The binder covers a mostly helical surface of an HPt domain-containing protein from unclassified Oxalobacteraceae. Leucines and a methionine make the middle of this surface hydrophobic, with small glycine and serine residues alongside. An acidic loop lies at one end and an arginine at the other.

Target sequence, possibly one domain of the protein: MSEHSYCAIDPHFLLQTAGDDLELFRELSAMFVTLAGPVHARLELAMQNGDSKATHFESHSLKGSTSLVGARGLSALLGEIEAHARRERNDLILPCLPELNRLFALVLDEVNFSLEHFDGQSGAGEMPDTPQ

Starting design, an 88-residue minibinder: PSLREQLDYFREAVKEIKENNSDDTELMREILSDMYDNLVAIEELIDEANDDGDDDAAEELVKLFAEYIDLLYELIDILLEVKRRQKQ

A model of the two together, with the target as the first chain:
């Protein structure tokens, strides 16, 4: 994955929206990384168990996080899952799980990559290694 | 105060920020940090409730988490709008 090829998220949009404040961009991106993983894990379990109440709340929560990082494809799928959960259509929820997991993994990888390499500039210098 | 009581305080704070058209981004970031800390705490409580098999508590905590997330991203939207205006 290169810094010029974000296909699942939109870091330029987030940075521009943040008034080119790279510190704020990184803070918001780090919040996503911390908050989204546990939500996705609980959402997956809820979908597998046919728990439409939990599916509703977890998909709603995750959708808020994915919208922040510009994950438009994943956000749209989460909206679909949320709608199915509100109608208690577990037969429509479970088929969404393989694509949810694929898109979430891609989004998470790209957000982590952006934290390490994205500075809003083409060919920019490398950030110090943040994960220790 | 309980995590739900703190949510009510955060709701009032965000409401005042909106009504006063505040541009105090330092205050907004402080409130965001406090809500974020509570979100992490709610995650831990959900794990504990699940480990205890307390399905009713877990359901209520997941719902509380979703309410916190809604408010967090509402304030983030406000903060980003102010930051964008200040950037010129």
């Amino acid at each position: 994955m290169s810094e010029h090829s974000y296909c699942a998220i939109d870091p330029h949009f987030l940075l521009q929206t943040a008034g080119d404040d790279l510190e704020l961009f990184r803070e918001l991106s780090a919040m996503f990384v911390t908050l989204a993983g546990p939500v996705h894990a609980r959402l997956e379990l809820a979908m597998q168990n046919g728990d439409s109440k939990a599916t509703h709340f977890e998909s709603h929560s995750l959708k808020g996080s994915t919208s922040l990082v510009g994950a438009r494809g994943l956000s749209a799928l989460l909206g679909e899952i949320e709608a199915h959960a509100r109608r208690e259509r577990n037969d429509l929820i479970l088929p969404c799980l393989p694509e949810l997991n694929r898109l979430f993994a891609l989004v998470l990888d790209e957000v982590n990559f952006s934290l390490e390499h994205f500075d809003g500039q083409s060919g920019a210098g490398e950030m110090p290694d943040t994960p220790q | 105060p309980s995590l739900r009581e703190q949510l009510d305080y955060f709701r009032e704070a965000v409401k005042e920020i909106k009504e006063n058209n505040s541009d105090d981004t330092e205050l907004m970031r402080e409130i965001l940090s406090d809500m974020y800390d509570n979100l992490v705490a709610i995650e831990e409580l959900i794990d504990e409730a699940n480990d205890d098999g307390d399905d009713d508590a877990a359901e209520e905590l997941v719902k509380l988490f979703a309410e916190y997330i809604d408010l967090l991203y509402e304030l983030i939207d406000i903060l980003l709008e102010v930051k964008r205006r200040q950037k010129q």

All structures and binding changes here are a computational model's predictions, not observations. The binder meets the target with its second and third helices. Each mutant is made from and compared with the template, the best design so far, and every change is in the binder.

## Mutant 1: V62A/F65L

If I had to sum up the prediction for V62A/F65L, it'd be much worse. In the template's helix 3, Val62 rests against the target's Phe57 and Glu58, and Phe65 against its Val39 and Ser61. Ala62 makes no lasting contact, and Leu65 only grazes target Arg42. Shrinking neighboring side chains probably leaves this patch underfilled, though their effects cannot be separated. The starting design remains the template.

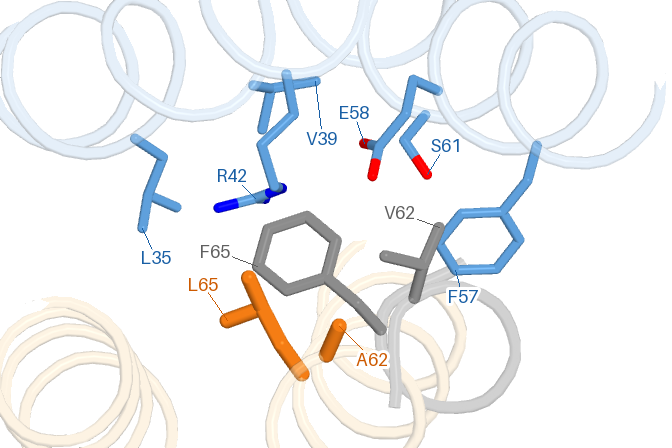
F65L and V62A, with old side chains in gray, new ones in orange, and target residues including Val39, Arg42 and Phe57 in blue. In every panel, a dashed line is a polar contact in that particular model; a bond that most other predictions lack is treated as absent in the text.

## Mutant 2: Y36L/F65E/Y73F/K83L

The Y36L/F65E/Y73F/K83L variant shows far poorer predicted binding. Binder Leu36 and Phe73 keep much of the tyrosines' packing but, lacking hydroxyls, lose the hydrogen bonds to target Thr34 and Ser65, respectively. Binder Glu65 trades aromatic packing for a salt bridge with target Arg42, while binder Leu83 gives up the salt bridge with target Asp21. The new charge pair apparently cannot offset the combined losses.

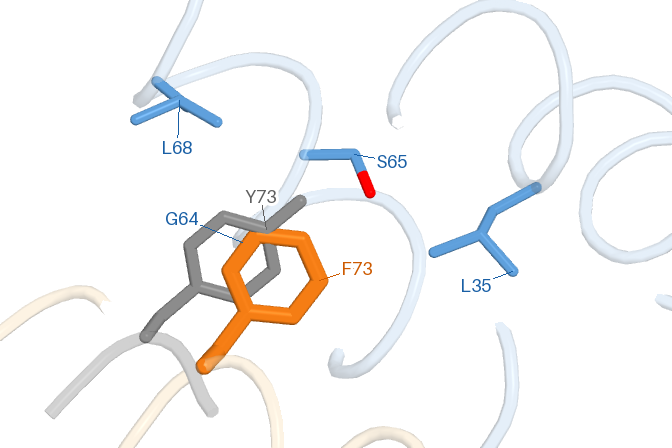
Y73F beside target Leu35, Gly64, Ser65 and Leu68.

## Mutant 3: E43R/D70N

As far as binding the target goes, E43R/D70N is predicted to be neutral. Reversing the charge at binder position 43, in helix 2, removes the salt bridge with target Arg42, but the arginine still touches target Pro38 and hydrogen-bonds to the backbone of target Thr34. In helix 3, position 70 switches its hydrogen bond from the target's His60 to its Ser61. These exchanges may roughly cancel, and neither change is kept.

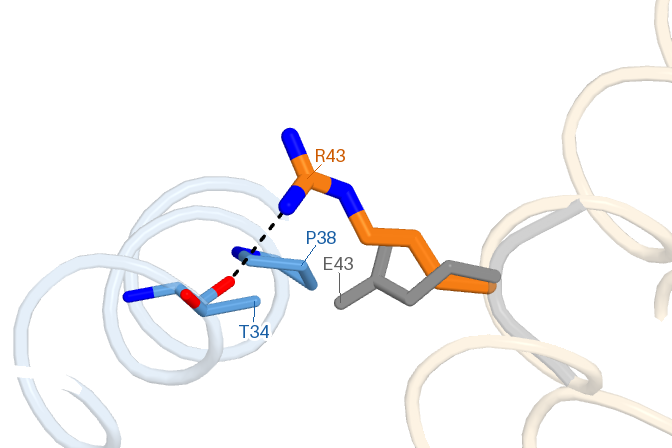
E43R near target Thr34 and Pro38, with the old binder laid onto the new pose.

## Mutant 4: R29N/K63M

In a word, the prediction for R29N/K63M is neutral. Binder Asn29 loses the arginine's salt bridge with target Glu27, while binder Met63 lies against target Phe57 as the lysine does. Elsewhere, binder Arg84 gains a hydrogen bond to the backbone of target Thr17. The lost bridge seems either dispensable or compensated, and the template stays.

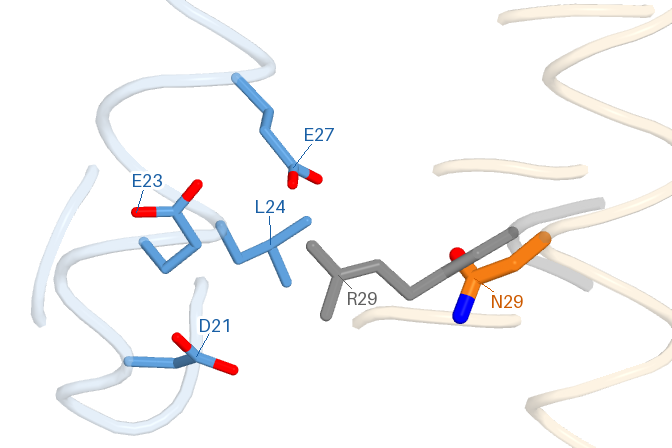
R29N with target Asp21, Glu23, Leu24 and Glu27.

## Mutant 5: I46Y/I76F

The I46Y/I76F variant shows much weaker binding in the model. Binder Tyr46 keeps the isoleucine's contact with target Arg42. Binder Phe76 retains target Leu28 and also reaches the target's Ser67 and Leu68, but nearby binder Tyr73 loses its packing against Leu68 and its hydrogen bond to target Ser65. The added ring may crowd the tyrosine out of place, so its extra contacts could come at a neighbor's expense.

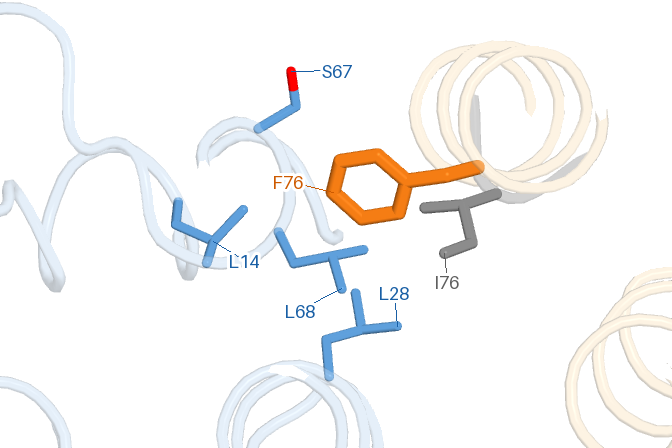
I76F among target Leu14, Leu28, Ser67 and Leu68.

## Mutant 6: L39A/E43Y/K63S/Y73A

For predicted binding to the target, L39A/E43Y/K63S/Y73A is strongly detrimental. The binder's Ala39 and Ser63 no longer reach target Leu35 and Phe57, respectively, and its Ala73 gives up target Gly64, Ser65 and Leu68. Binder Tyr43 lies against target Pro38 and Arg42 but cannot form a salt bridge. Removing packing from both helices at once is a likely cause.

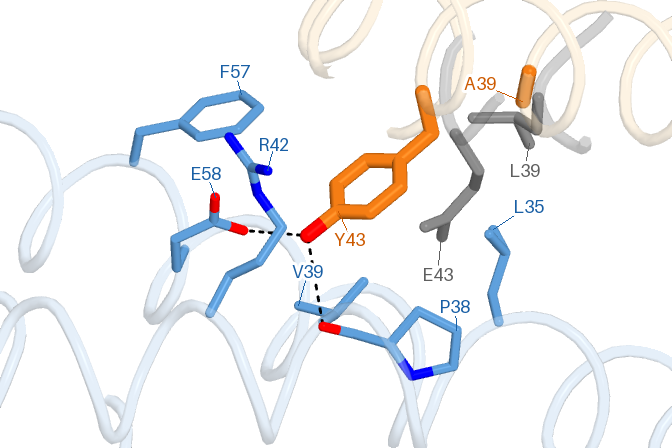
E43Y and L39A with target residues including Leu35, Pro38 and Arg42.

## Mutant 7: A66G/D70E

Summed up in a word, the computed result for A66G/D70E is better. In helix 3, Gly66 only brushes target Phe57, against which the alanine packs, and Glu70 lacks the aspartate's hydrogen bond and steady contact with target His60. Binder Val62 shifts from the target's Glu58 to its Arg42, and the salt bridge between binder Glu59 and target Lys53 disappears. These differences are mostly losses and do not explain the gain. Both changes enter the template.

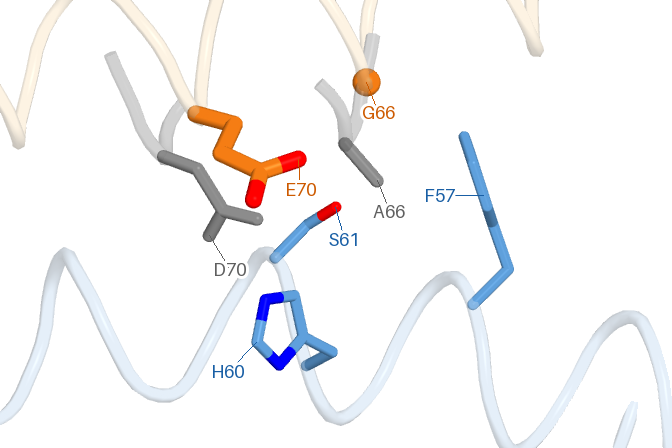
A66G and D70E opposite target Phe57, His60 and Ser61.

## Mutant 8: E43W/K63I/I76M/L80D

The E43W/K63I/I76M/L80D variant shows far poorer computed binding. The model cannot place it reliably on the target, so its contacts are unknown. In the template, Glu43 pairs with target Arg42, Lys63 skims target Phe57, Ile76 meets target Leu28 and Leu68, and Leu80 covers target Thr17, Ala18 and Leu28. Losing the salt bridge and putting a carboxylate on a largely nonpolar patch are both plausible costs.

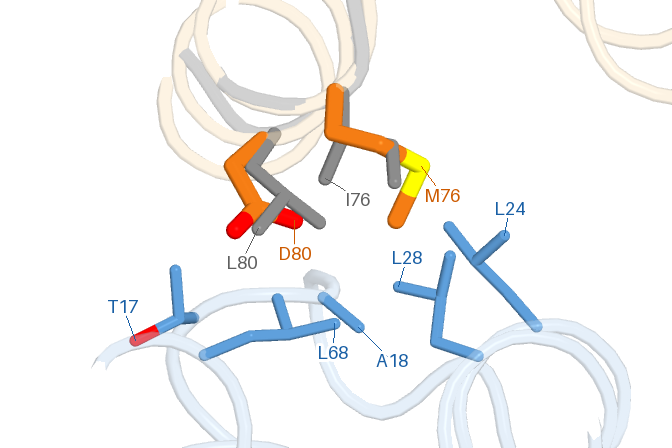
I76M and L80D laid onto the earlier design's pose, near target Thr17, Ala18, Leu28 and Leu68.

## Mutant 9: L3Y/Q6R/Y36V/Y73H

As far as modelled binding goes, L3Y/Q6R/Y36V/Y73H is beneficial. Binder Val36 keeps hydrophobic contact with target Met31 and Leu35 while letting go of target Thr34, and binder Leu32 now joins it on Met31. Binder His73 loses target Leu68 but preserves the packing against target Gly64 and Ser65, along with the hydrogen bond to the serine.

Positions 3 and 6, in helix 1, have no stable contact with the target before or after. The smaller interface residues may let the helices settle better, but no single change can be credited. All four are carried into the template.

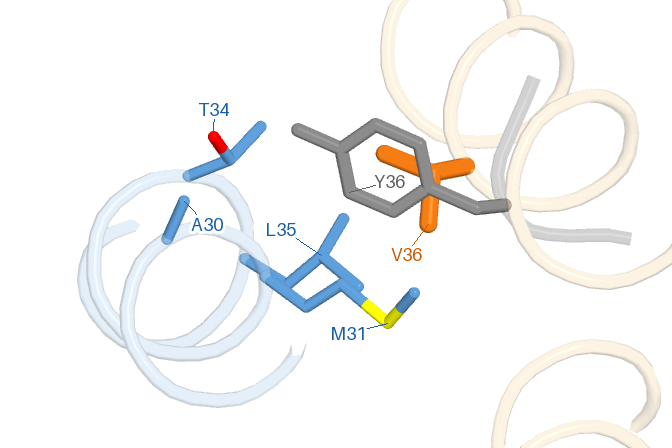
Y36V facing target Ala30, Met31, Thr34 and Leu35.

## Mutant 10: V36R/E43G/L72Y/K83W

My short summary of the prediction for V36R/E43G/L72Y/K83W is much worse. Binder Arg36 keeps target Met31 but loses target Leu35, and binder Gly43 has no side chain to offer target Pro38 or Arg42. Binder Tyr72 reaches Met31, and binder Trp83 hydrogen-bonds to the backbone of target Ala18. However, the salt bridges from binder positions 83 and 87 to target Asp21 and Asp20 are gone. Lost charge pairing at both ends probably outweighs the additions.

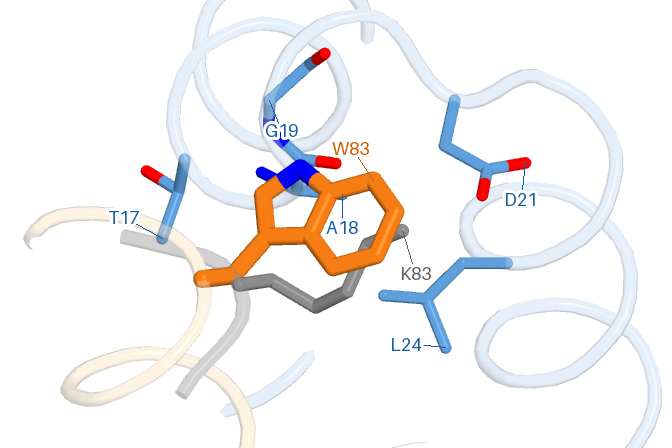
K83W near target Thr17, Ala18, Gly19, Asp21 and Leu24.

## Mutant 11: E30Q/E43D/V62I/E81A

The E30Q/E43D/V62I/E81A variant shows essentially unchanged predicted binding. Binder Asp43, though shorter than glutamate, still touches target Pro38 and pairs with target Arg42. Binder Ile62 leans on that arginine as the valine does, and binder positions 30 and 81 remain without steady target contacts. Conserved interface chemistry fits the result, and the template is unchanged.

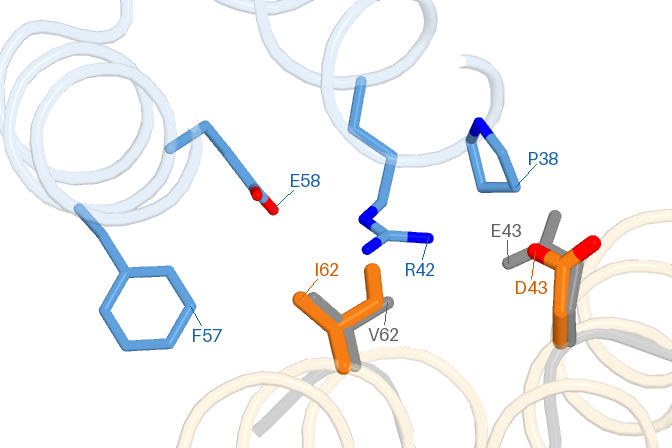
E43D and V62I with target Pro38, Arg42, Phe57 and Glu58.

## Mutant 12: R29G/L32V/K63Y/E70H

Where binding the target is concerned, R29G/L32V/K63Y/E70H is predicted to be detrimental. In this template, Arg29 pairs with target Asp21 and Glu27 and lies along target Leu24, all of which glycine forfeits. Binder Val32 falls short of target Met31. The binder's Tyr63 and His70 make fuller contact with target Phe57 and His60, apparently without repaying the losses on helix 2. Since mutant 4 tolerates losing binder Arg29 on an earlier template, I cannot blame that loss alone.

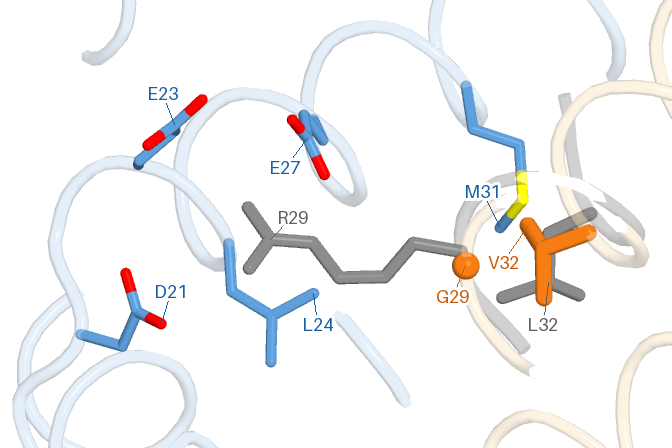
R29G and L32V beside target Asp21, Leu24, Glu27 and Met31.

## Mutant 13: L39W/V40A

Put briefly, L39W/V40A is computed to be far worse. In helix 2, Trp39 contacts target Leu35 just as the leucine does, and Ala40 loses only a glancing touch with target Thr34. The contacts do not account for so large a drop, although tryptophan may be too bulky for this site.

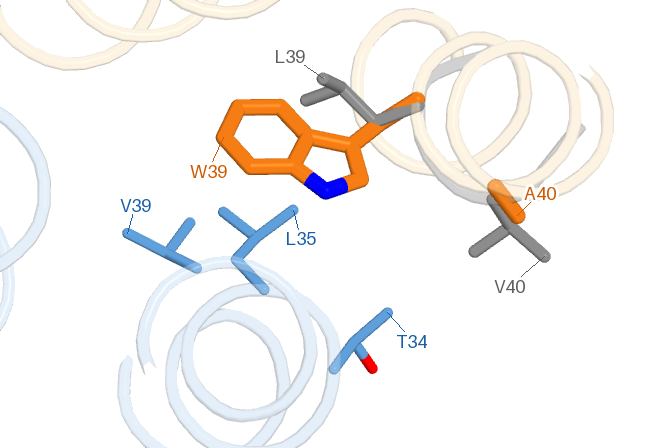
L39W and V40A near target Thr34, Leu35 and Val39.

## Mutant 14: E43Y/K87H

The E43Y/K87H variant shows much poorer modelled binding. Binder Tyr43 keeps target Pro38 but loses the salt bridge with target Arg42. At the end of helix 3, His87 still lies against target Gly19 and Asp20, but a hydrogen bond replaces the lysine's salt bridge, as suits a mostly uncharged side chain. Weaker charge pairing may matter, though mutant 3 tolerates losing the Arg42 bridge, which suggests a cost from the histidine or from the tyrosine's ring.

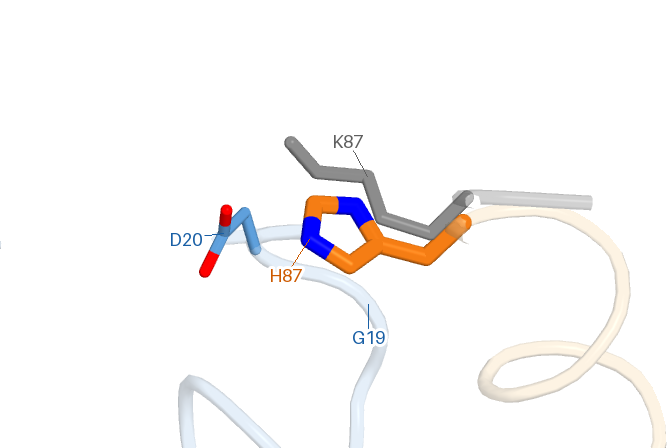
K87H next to target Gly19 and Asp20.

## Mutant 15: R29I/F65W/L72F/K83T

As far as expected binding goes, R29I/F65W/L72F/K83T is highly detrimental. Binder Ile29 keeps only target Leu24, and binder Thr83 moves to target Ala18, so their salt bridges to the acidic patch vanish. Binder Trp65 holds target Val39 but loses target Arg42, while binder Phe72 gains packing against target Met31 and Leu35. More hydrophobic contact in the middle seems a poor substitute for these losses.

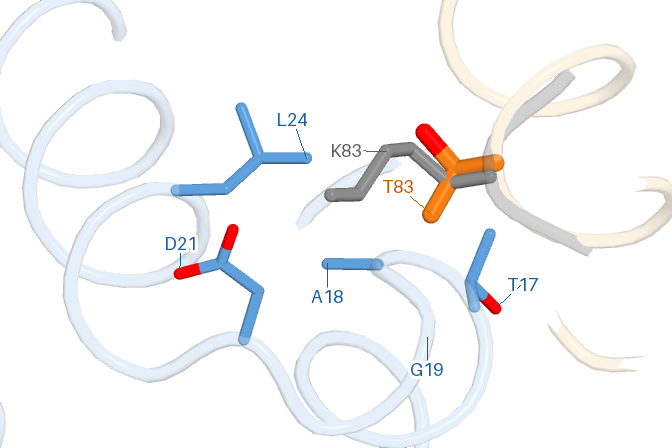
K83T with target Thr17, Ala18, Gly19, Asp21 and Leu24.

## Mutant 16: E43Y/I46Y/F65Y/L80R

If I had one word for the prediction on E43Y/I46Y/F65Y/L80R, it'd be worse. The binder's Tyr43 and Tyr46 both touch target Arg42 and hydrogen-bond to target Glu58, and its Asp47 takes over the salt bridge to Arg42. Binder Tyr65 leaves the target's Val39 and Arg42 for its Phe57. Farther along helix 3, Arg80 loses target Ala18, and His73 loses its hydrogen bond to target Ser65. The new network at one end may come at the cost of fit elsewhere.

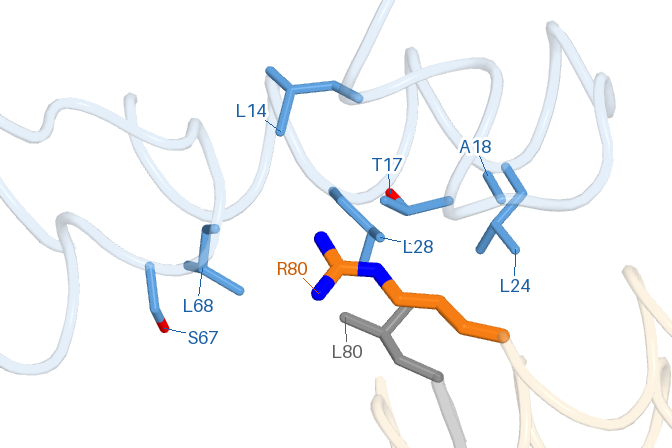
L80R among target residues including Thr17, Ala18, Leu24 and Leu28.

## The resulting design

The best design overall is mutant 9, which carries L3Y/Q6R/Y36V/A66G/D70E/Y73H relative to the start. It is predicted to bind better than the starting design, and its interface is modelled with confidence.

Final sequence: PSYRERLDYFREAVKEIKENNSDDTELMREILSDMVDNLVAIEELIDEANDDGDDDAAEELVKLFGEYIELLHELIDILLEVKRRQKQ

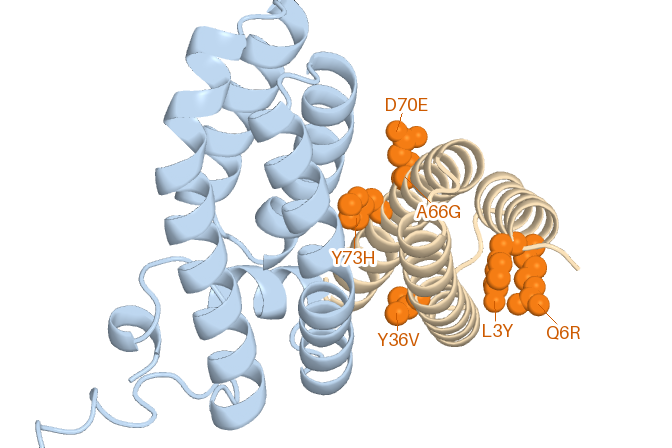
The whole final complex, with the target in pale blue, the binder in pale orange, and side chains that differ from the start as orange spheres.

The predictions favor a center of medium-sized aliphatic side chains. Binder Leu32, Val36 and Leu39 cover target Met31 and Leu35, while binder Ile76, Leu79 and Leu80 cover target Leu28, Leu68, Leu24, Thr17 and Ala18. Binder Phe65 suits target Val39 and Arg42, and every mutant replacing it fares worse. At binder position 73, the favored residue is a ring that can hydrogen-bond to target Ser65, as histidine and tyrosine do.

At the ends, the predictions favor complementary charge. Binder Lys83 and Lys87 pair with Asp21 and Asp20 in the target's loop, supported by the more replaceable binder Arg29. Target Arg42 is met by valine or isoleucine at binder position 62 and glutamate or aspartate at 43, although arginine at 43 is tolerated in one mutant. Close contact with target Phe57 and His60 appears optional.

Because the changes come in groups, advice on any one position is an inference. With that limit, the predictions favor avoiding bulky rings at binder positions 39, 43 and 76, charged residues at 36, 65 and 80, alanine at 39, 62 and 73, and uncharged replacements for the lysines at 83 and 87.